# Fitting a nanobody to an LprI-like domain

A lysine stands on one of the target's helices, its long hydrocarbon stem and positive tip offering a binder two kinds of chemistry. The target is a lysozyme inhibitor LprI-like N-terminal domain-containing protein from Pseudomonadota, and the binder is a nanobody of 123 residues.

Target sequence: MTKLFALVPPLVLLTLSAADPARAASFACDKAGTPDETAICAHLPLNDMDVEMATRFAILKDVLPMGGQTKLRDDQETWLKERHACGADLACLRGLYETRLKVLRGVLAEFAKQGPQ

Starting nanobody: QVQLQESGGGLVQAGGSLRLSCAASERDFDIYDMGWFRQAPGREREFLAQISYNGGKTYYAESVKDRTTISRDNAKNTVYLEMNNLNADDTGIYFCAAALLFFSLKEEDYLYWGQGTQVTVSS

Modelled complex:
């Protein structure tokens, strides 16, 4: 053993409890109480889509006029009821997230074309 | 950009029915709320109906809600207006339009407009 790496390991080995309930931005996974929520938390692709959806929703809420924020919120509430109705059906959930993300991505892209900022 | 083209206009008899179609370009049609407006000669353009991007909600002007149906087929990039029991007051140019989501029902919130199709209600 001719070389010892005396480089100190990272200062704090944060084996943090990786349960970040706020990362499923529509709900906390440690508080998942319905079949759809449980399925989203258990399946990484659905969880990733939920994070993207929540991020785009937050951006739109910040940039839309007050009347648009109201419509965005009402549309989101309706969509969440549709998600709940999927239950644990992975194909239903995936389809709902795919169409929702297409809408939110498209609206942001179109909004960016309309304004300079 | 969405390009919109109305069809199905022309001469119709009083008491008859109107059935209009609006074809959209090959764009993401399913991210727009779609509306129908009309403009009678010498009058301002008036809102008739809107259907949400996914077809889940419809909105109608009170003056026409009892005889009007808006629908859409996102697989065909097409929105439809059906209006029954026509009378002379229904004569005008009918416009299809696409709105940016999460905005009001106001005309200024519609980004893309068709050229319009003339409807004339006779006798």
């Amino acid at each position: 053993m001719t070389k010892l790496f005396a480089l100190v390991p990272p200062l704090v080995l944060l084996t943090l409890s990786a349960a970040d309930p706020a990362r499923a931005a529509s709900f906390a996974c440690d508080k998942a109480g319905t079949p759809d929520e449980t399925a989203i938390c258990a399946h990484l692709p659905l969880n990733d889509m939920d994070v993207e959806m929540a991020t785009r929703f937050a951006i739109l809420k910040d940039v839309l006029p007050m009347g648009g924020q109201t419509k965005l919120r009402d549309d989101q509430e309706t969509w969440l009821k549709e998600r709940h109705a999927c239950g644990a059906d992975l194909a239903c959930l995936r389809g709902l997230y795919e169409t929702r993300l297409k809408v939110l991505r498209g609206v942001l892209a179109e909004f960016a074309k309309q304004g300079p900022q | 950009q969405v390009q919109l083209q109305e069809s199905g206009g022309g001469l119709v008899q009083a008491g008859g029915s109107l059935r209009l179609s609006c074809a959209a370009s090959e764009r993401d049609f399913d991210i727009y709320d779609m509306g129908w407006f009309r403009q009678a000669p010498g009058r301002e353009r008036e809102f008739l109906a809107q259907i949400s991007y996914n077809g889940g909600k419809t909105y109608y002007a009170e003056s026409v809600k009892d005889r009007t149906t808006i629908s859409r087929d996102n697989a065909k990039n097409t929105v439809y207006l059906e209006m029954n029991n026509l009378n002379a007051d229904d004569t005008g140019i009918y416009f299809c339009a696409a709105a940016l989501l999460f905005f009001s029902l106001k005309e200024e919130d519609y980004l893309y407009w068709g050229q319009g199709t003339q409807v004339t209600v006779s006798s």

All structures came from models, and all effects on binding were predicted from those models rather than measured. Residues are numbered sequentially along each chain, without an antibody numbering scheme.

At the start, the nanobody's CDR1 loop met the target's Lys102, Val103 and Gly106, and reached Lys71, the lysine above, with a salt bridge from its Asp33. CDR2 touched the target's Val103, while CDR3 spread across Pro65, Lys71, Asp75, Val107 and Glu110. Each round applied one or more swaps to the best design so far and was judged against it.

## Round 1: Y53R + F103L

The binder's Tyr53 rested on the target's Val103, and its Phe103 on the target's Pro65. The Y53R + F103L variant was predicted to bind less avidly than the starting design. No reliable pose emerged. Both swaps removed an aromatic ring from a nonpolar contact, and either could have been responsible.

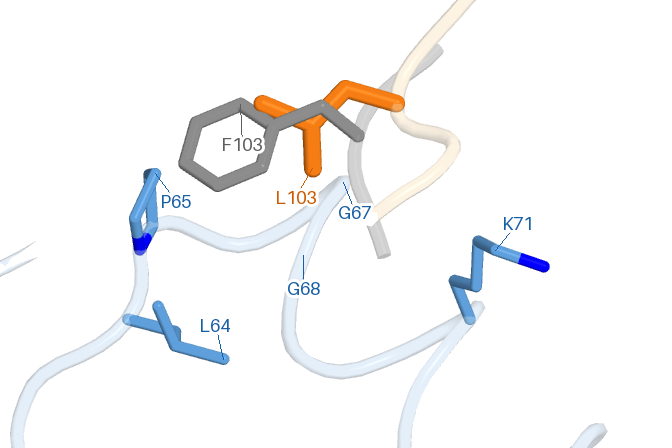
F103L near the target's Leu64, Pro65 and Lys71, with the old side chain in gray, the new one in orange and target residues in blue. These views use one predicted model apiece and draw its polar contacts as dashes; some don't hold up in repeat predictions, and the text doesn't count them.

## Round 2: I31R + F103Y

The binder's Ile31 lay against the target's Lys102, Val103 and Gly106, while its Phe103 covered Pro65. In silico, I31R + F103Y lowered affinity. The model could not place the variant with confidence. An arginine beside the target's Lys102 might have been repelled, but the added tyrosine hydroxyl could also have mattered.

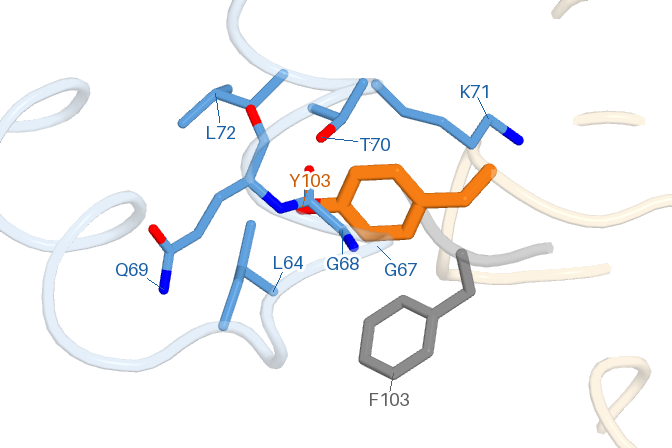
F103Y, laid onto the earlier pose, near the target's Leu64, Gly68 and Lys71.

## Round 3: I31Y + S104P + K106G

Of these binder residues, only Ile31 had steady contacts, with the target's Lys102, Val103 and Gly106. In the predictions, I31Y + S104P + K106G appeared to compromise binding. The pose was uncertain. Tyrosine may have crowded the helix, or the proline and glycine may have reshaped CDR3.

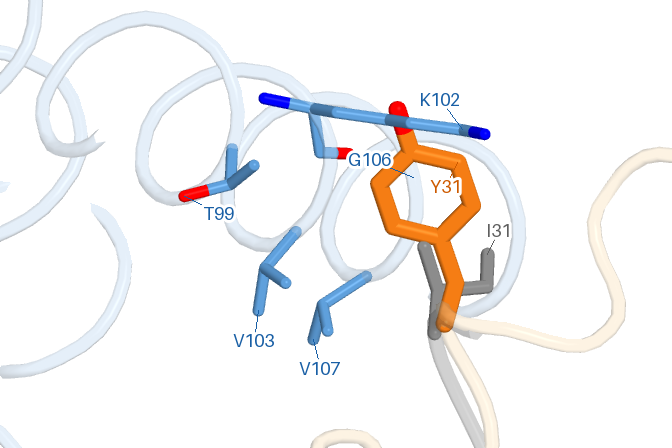
I31Y, laid onto the earlier pose, beside the target's Lys102, Val103 and Gly106.

## Round 4: L105D

The binder's Leu105 had no steady contact with the target. The L105D substitution reduced predicted affinity. It gave no trustworthy pose, and no lost contact explained the result. Perhaps the loop, as it then sat, offered the new charge no partner.

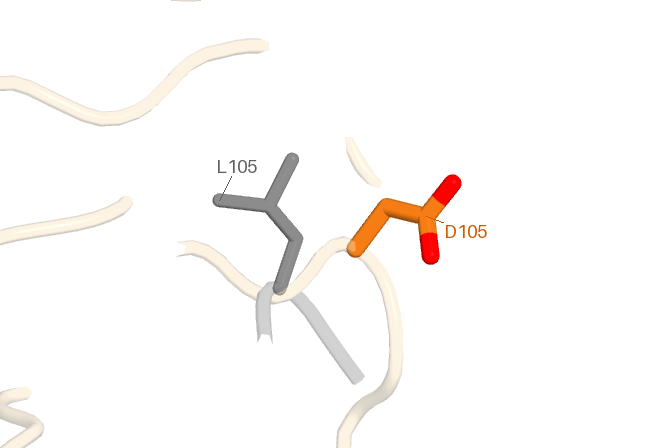
L105D, laid onto the earlier pose, with no target residue close enough to be drawn.

## Round 5: D30W + I31Q

The binder's Asp30 formed a salt bridge with the target's Lys102, and Ile31 sat next to it on the same helix. Under D30W + I31Q, the modelled interface became weaker. No convincing pose was found. Tryptophan's bulk or glutamine's polarity could have disturbed the fit, leaving the cause unresolved.

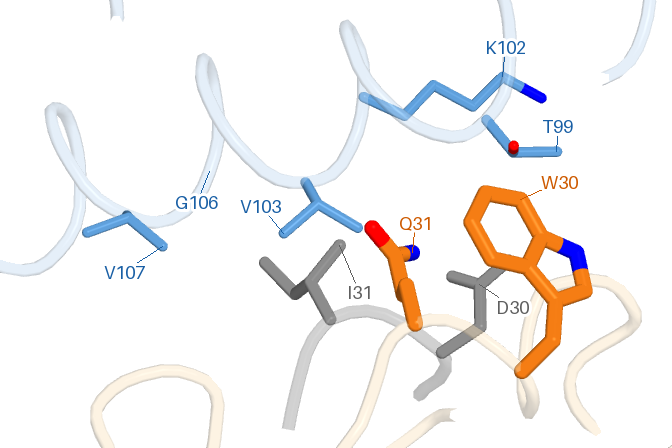
D30W + I31Q beside the target's Lys102, Val103, Gly106 and Val107.

## Round 6: D28E

The binder's Asp28 both touched the target's Lys102 and paired with its charge. The D28E variant was expected to bind about as well as the starting design, and was not kept.

Glu28 retained the contact without the salt bridge. Elsewhere, the binder's Leu101 gained the target's Glu110 and Phe111, and its Phe102 traded Lys71 for Gly67. Either the bridge contributed little or these shifts compensated.

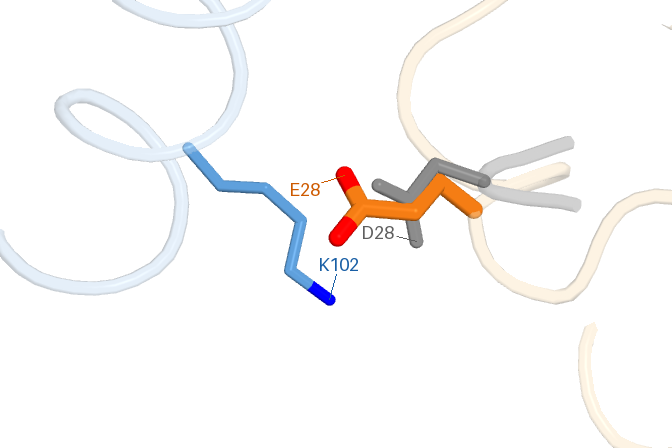
D28E beside the target's Lys102.

## Round 7: I31F

The binder's Ile31, still against the target's Lys102, Val103 and Gly106, was now changed alone. In silico, I31F lowered affinity, and the pose became unreliable. Since phenylalanine is also hydrophobic, shape was the likely problem. A glycine leaves a shallow hollow on a helix, which may suit compact isoleucine better than a rigid ring.

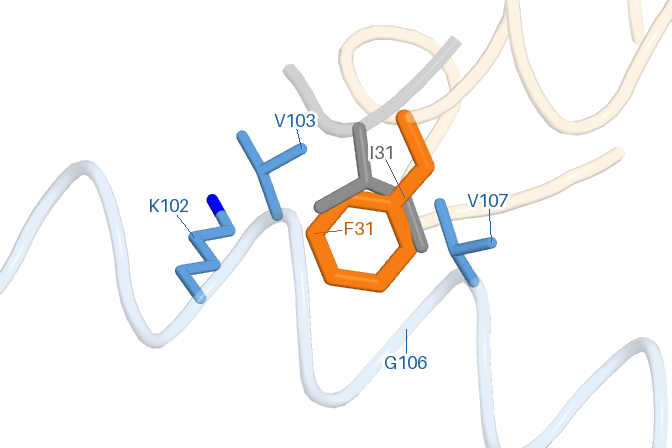
I31F near the target's Lys102, Val103, Gly106 and Val107.

## Round 8: D30F + F103M

The binder's Asp30 was paired with the target's Lys102, and its Phe103 lay on Pro65. In the predictions, D30F + F103M appeared to boost binding, and both swaps were carried forward.

Phe30 settled on the target's Lys102 and Val103, while Met103 made a backbone hydrogen bond to Lys71. The binder's Tyr53 gained packing and a hydrogen bond with the target's Asp75, and its Ile31 exchanged Lys102 for Val107. Its Asp28 lost the bridge to Lys102.

Covering nonpolar surface may have been worth more than two salt bridges, which compete with water when exposed. Flexible methionine may also have let the backbone approach. Neither swap could be credited alone.

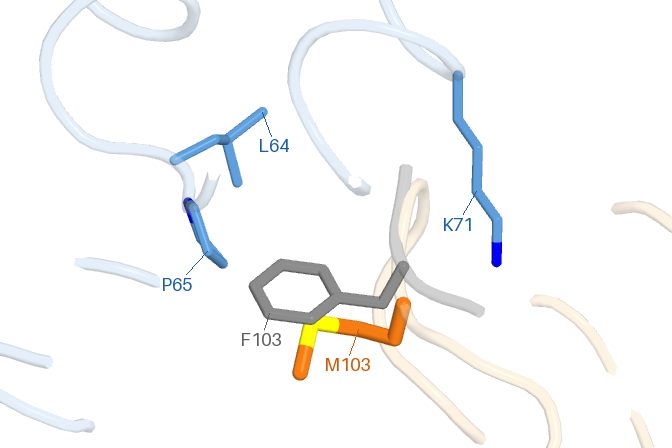
F103M near the target's Leu64, Pro65 and Lys71.

## Round 9: F30Y

The binder's Phe30 covered the target's Lys102 and Val103. The F30Y substitution enhanced predicted affinity and was kept. Tyr30 touched the same residues, so the contacts did not explain the gain. Its hydroxyl might have suited a partly exposed position.

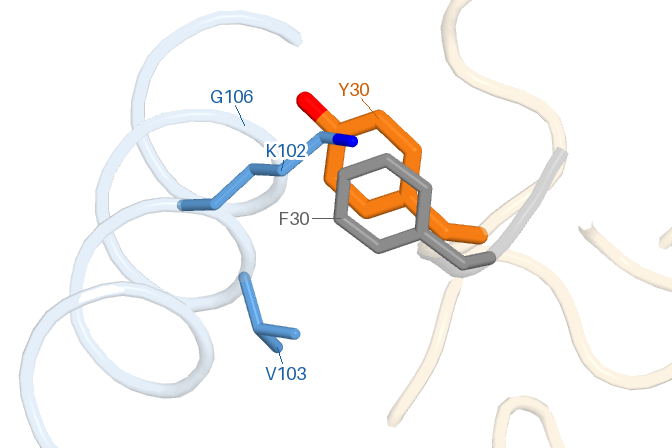
F30Y beside the target's Lys102, Val103 and Gly106.

## Round 10: L105A

By now the binder's Leu105 leaned on the target's Lys71. Under L105A, the modelled interface became neither stronger nor weaker, and leucine stayed. Ala105 only grazed the lysine, suggesting that hydrophobic packing from this position added little.

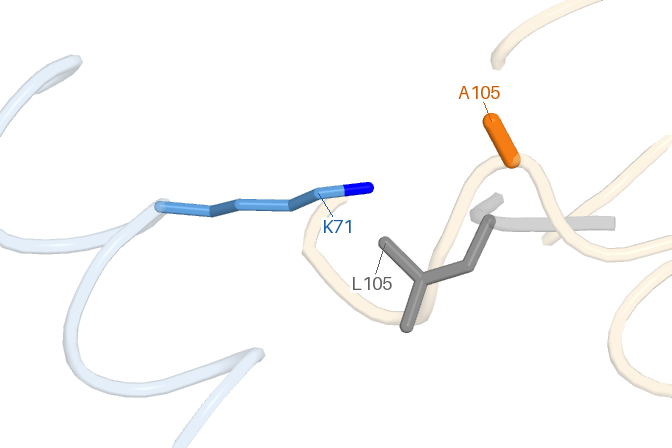
L105A near the target's Lys71.

## Round 11: G56R + L101A + S104P

The binder's Gly56 had no steady contact, Leu101 rested on the target's Val107, and the backbone of Ser104 hydrogen-bonded to the target's Lys71. The G56R + L101A + S104P variant was predicted to bind more avidly than the best design so far, and all three swaps were adopted.

Arg56 formed a salt bridge with the target's Glu82, Pro104 lay against Pro65 and Gly67, and Ala101 scarcely reached Val107. The binder's Tyr32 gained the target's Glu110, while its Phe102 traded Leu64 and Lys71 for Leu60. The new charge pair and a stiffer loop were plausible contributors, though their shares were unknown.

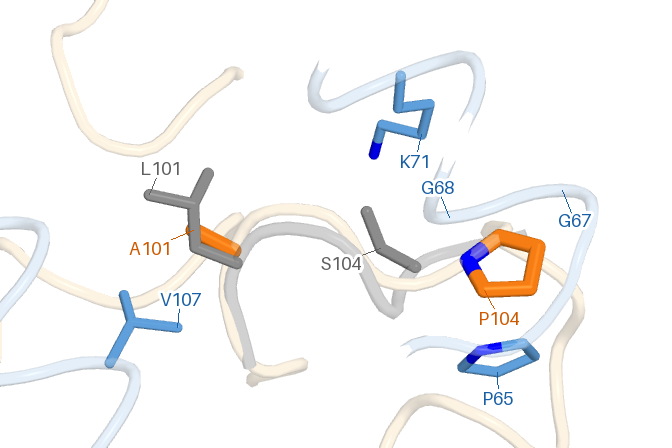
S104P and L101A, with the old binder laid onto the new pose, near the target's Pro65, Gly67, Lys71 and Val107.

## Round 12: Y32H + P104V + L105D

The binder's Tyr32 touched and hydrogen-bonded to the target's Glu110, Pro104 met Pro65 and Gly67, and Leu105 now only brushed Lys71. In silico, Y32H + P104V + L105D left affinity about unchanged, so none was retained.

His32 had no steady contact, Val104 made a backbone hydrogen bond to the target's Lys71, and Asp105 hardly reached that lysine. The binder's Asp33 and Met103 lost their polar links to it, although Met103 gained the target's Leu64 and Phe111, and Phe102 exchanged Leu60 for Lys71. Gains and losses may have cancelled.

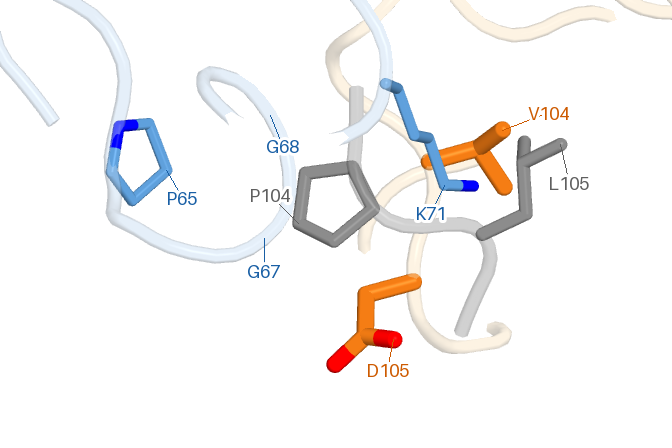
P104V and L105D near the target's Pro65, Gly67, Gly68 and Lys71.

## Round 13: L105D

The binder's Leu105, in only glancing contact with the target's Lys71, was changed alone. In the predictions, L105D appeared to boost binding, and it was carried forward.

Asp105 formed a salt bridge with that lysine, while the binder's Phe102 let go of the target's Leu60. This same swap had been unfavorable in round 4 and formed no bridge in round 12. Its value probably depended on the surrounding loop, now holding Met103 and Pro104, bringing the charge within reach.

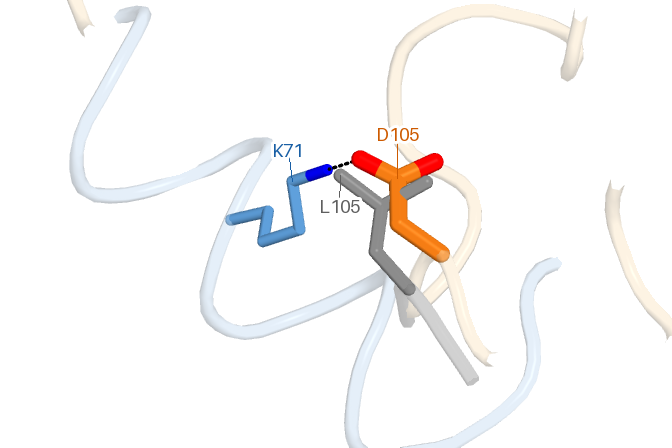
L105D beside the target's Lys71.

## Round 14: Y30F

The binder's Tyr30 lay on the target's Lys102 and Val103. The Y30F substitution was neutral with respect to predicted affinity, and tyrosine stayed. Phe30 made the same contacts. Read alongside round 9, this suggested that the ring did most of the work and that any benefit from the hydroxyl depended on context.

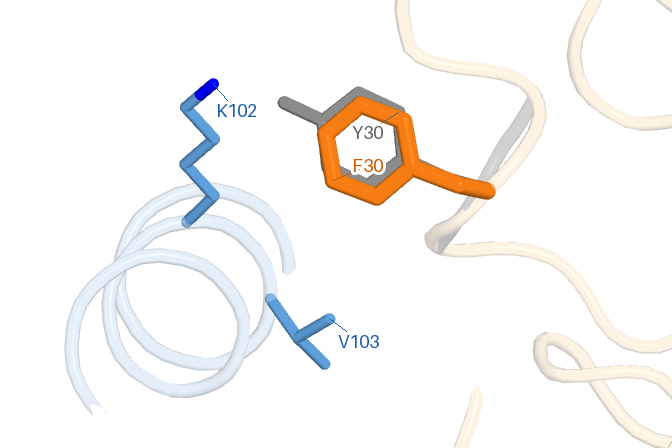
Y30F beside the target's Lys102 and Val103.

## Round 15: M103Q

The binder's Met103 nestled against the target's Pro65 and Phe111, with its backbone hydrogen-bonded to Lys71. Under M103Q, the modelled interface became far weaker, and no dependable pose remained. Glutamine is about as long as methionine, so polarity was the likely cause: an amide is costly to bury among nonpolar groups.

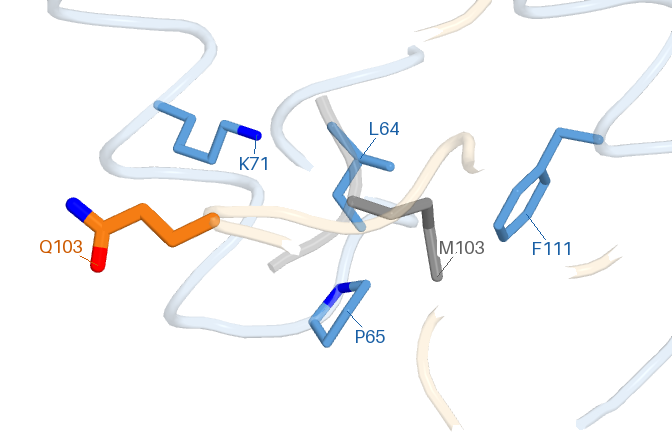
M103Q, laid onto the earlier pose, near the target's Leu64, Pro65, Lys71 and Phe111.

## Round 16: Y112S

The binder's Tyr112 hydrogen-bonded to the target's Glu110. The Y112S variant was expected to bind about as well as the best design so far, and was set aside. Ser112 made no steady contact. The lost bond was probably dispensable, perhaps because water or the binder's Tyr32 could satisfy the glutamate.

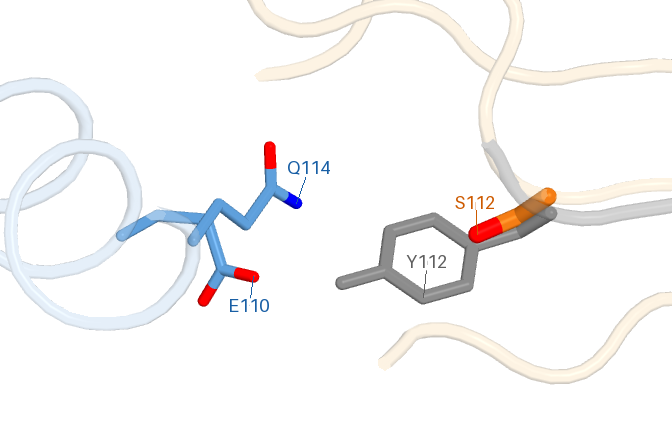
Y112S near the target's Glu110 and Gln114.

## Round 17: Y30D + F102W

The binder's Tyr30 covered the target's Lys102 and Val103, while its Phe102 sat among Leu72, Asp75, Val103 and Val107. In silico, Y30D + F102W sharply lowered affinity. The variant had no credible pose. Aspartate removed a packing ring and tryptophan may have overfilled the space between helices, but their effects could not be separated.

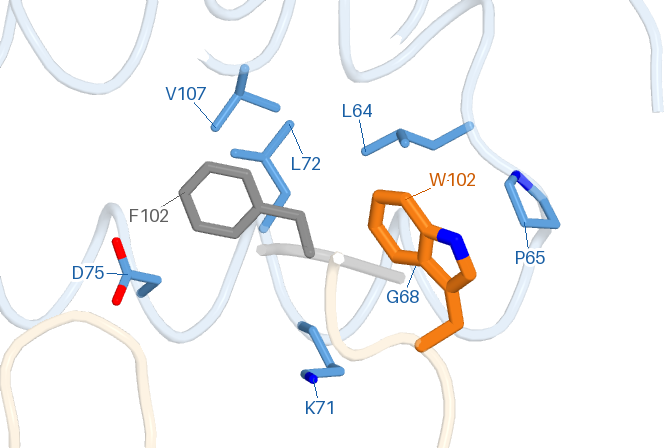
F102W, laid onto the earlier pose, near the target's Leu72, Asp75 and Val107.

## The final design

The overall best came from round 13 and differed from the start by D30Y + G56R + L101A + F103M + S104P + L105D. It was predicted to bind far better than the starting nanobody, and its interface was modelled with confidence.

Final nanobody: QVQLQESGGGLVQAGGSLRLSCAASERDFYIYDMGWFRQAPGREREFLAQISYNGRKTYYAESVKDRTTISRDNAKNTVYLEMNNLNADDTGIYFCAAALAFMPDKEEDYLYWGQGTQVTVSS

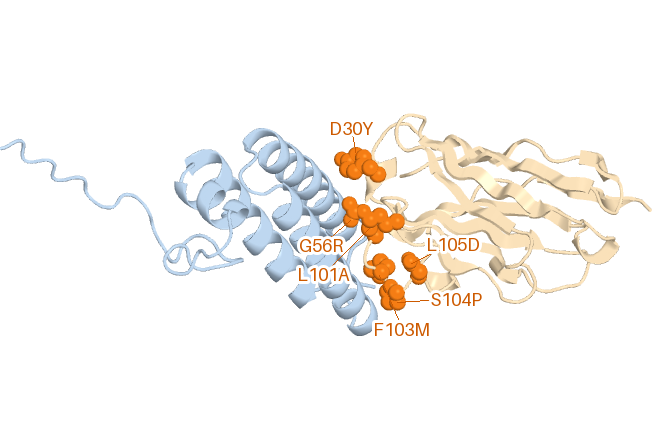
The whole final complex, with the target in pale blue, the binder in pale orange and side chains that differ from the start as orange spheres.

## What this target wants from a binder

The predictions favored a hydrophobic center. The binder's Ile31, Leu100 and Phe102 converged on the target's Val107, and its Met103 covered Pro65 and Phe111. Position 31 seemed to need a compact nonpolar side chain, and position 103 a flexible nonpolar one. At position 30, tyrosine or phenylalanine suited the target's Lys102 and Val103.

Around that center, the favored design had complementary polar groups. Its Asp33 and Asp105 paired with the target's Lys71, its Arg56 with Glu82, and its Tyr53 hydrogen-bonded to Asp75 and Arg100. Aspartate at 105 helped only in the later loop containing Met103 and Pro104, while the case for Arg56 and Pro104 rested on combined swaps. Binder positions 28 and 112 tolerated the changes tried.

The clearest things to avoid, by these predictions, were glutamine at binder position 103 and a phenylalanine ring at 31. Aspartate at 30 together with tryptophan at 102 was also strongly disfavored. A new charge appeared most promising where the loop could already deliver it to a partner.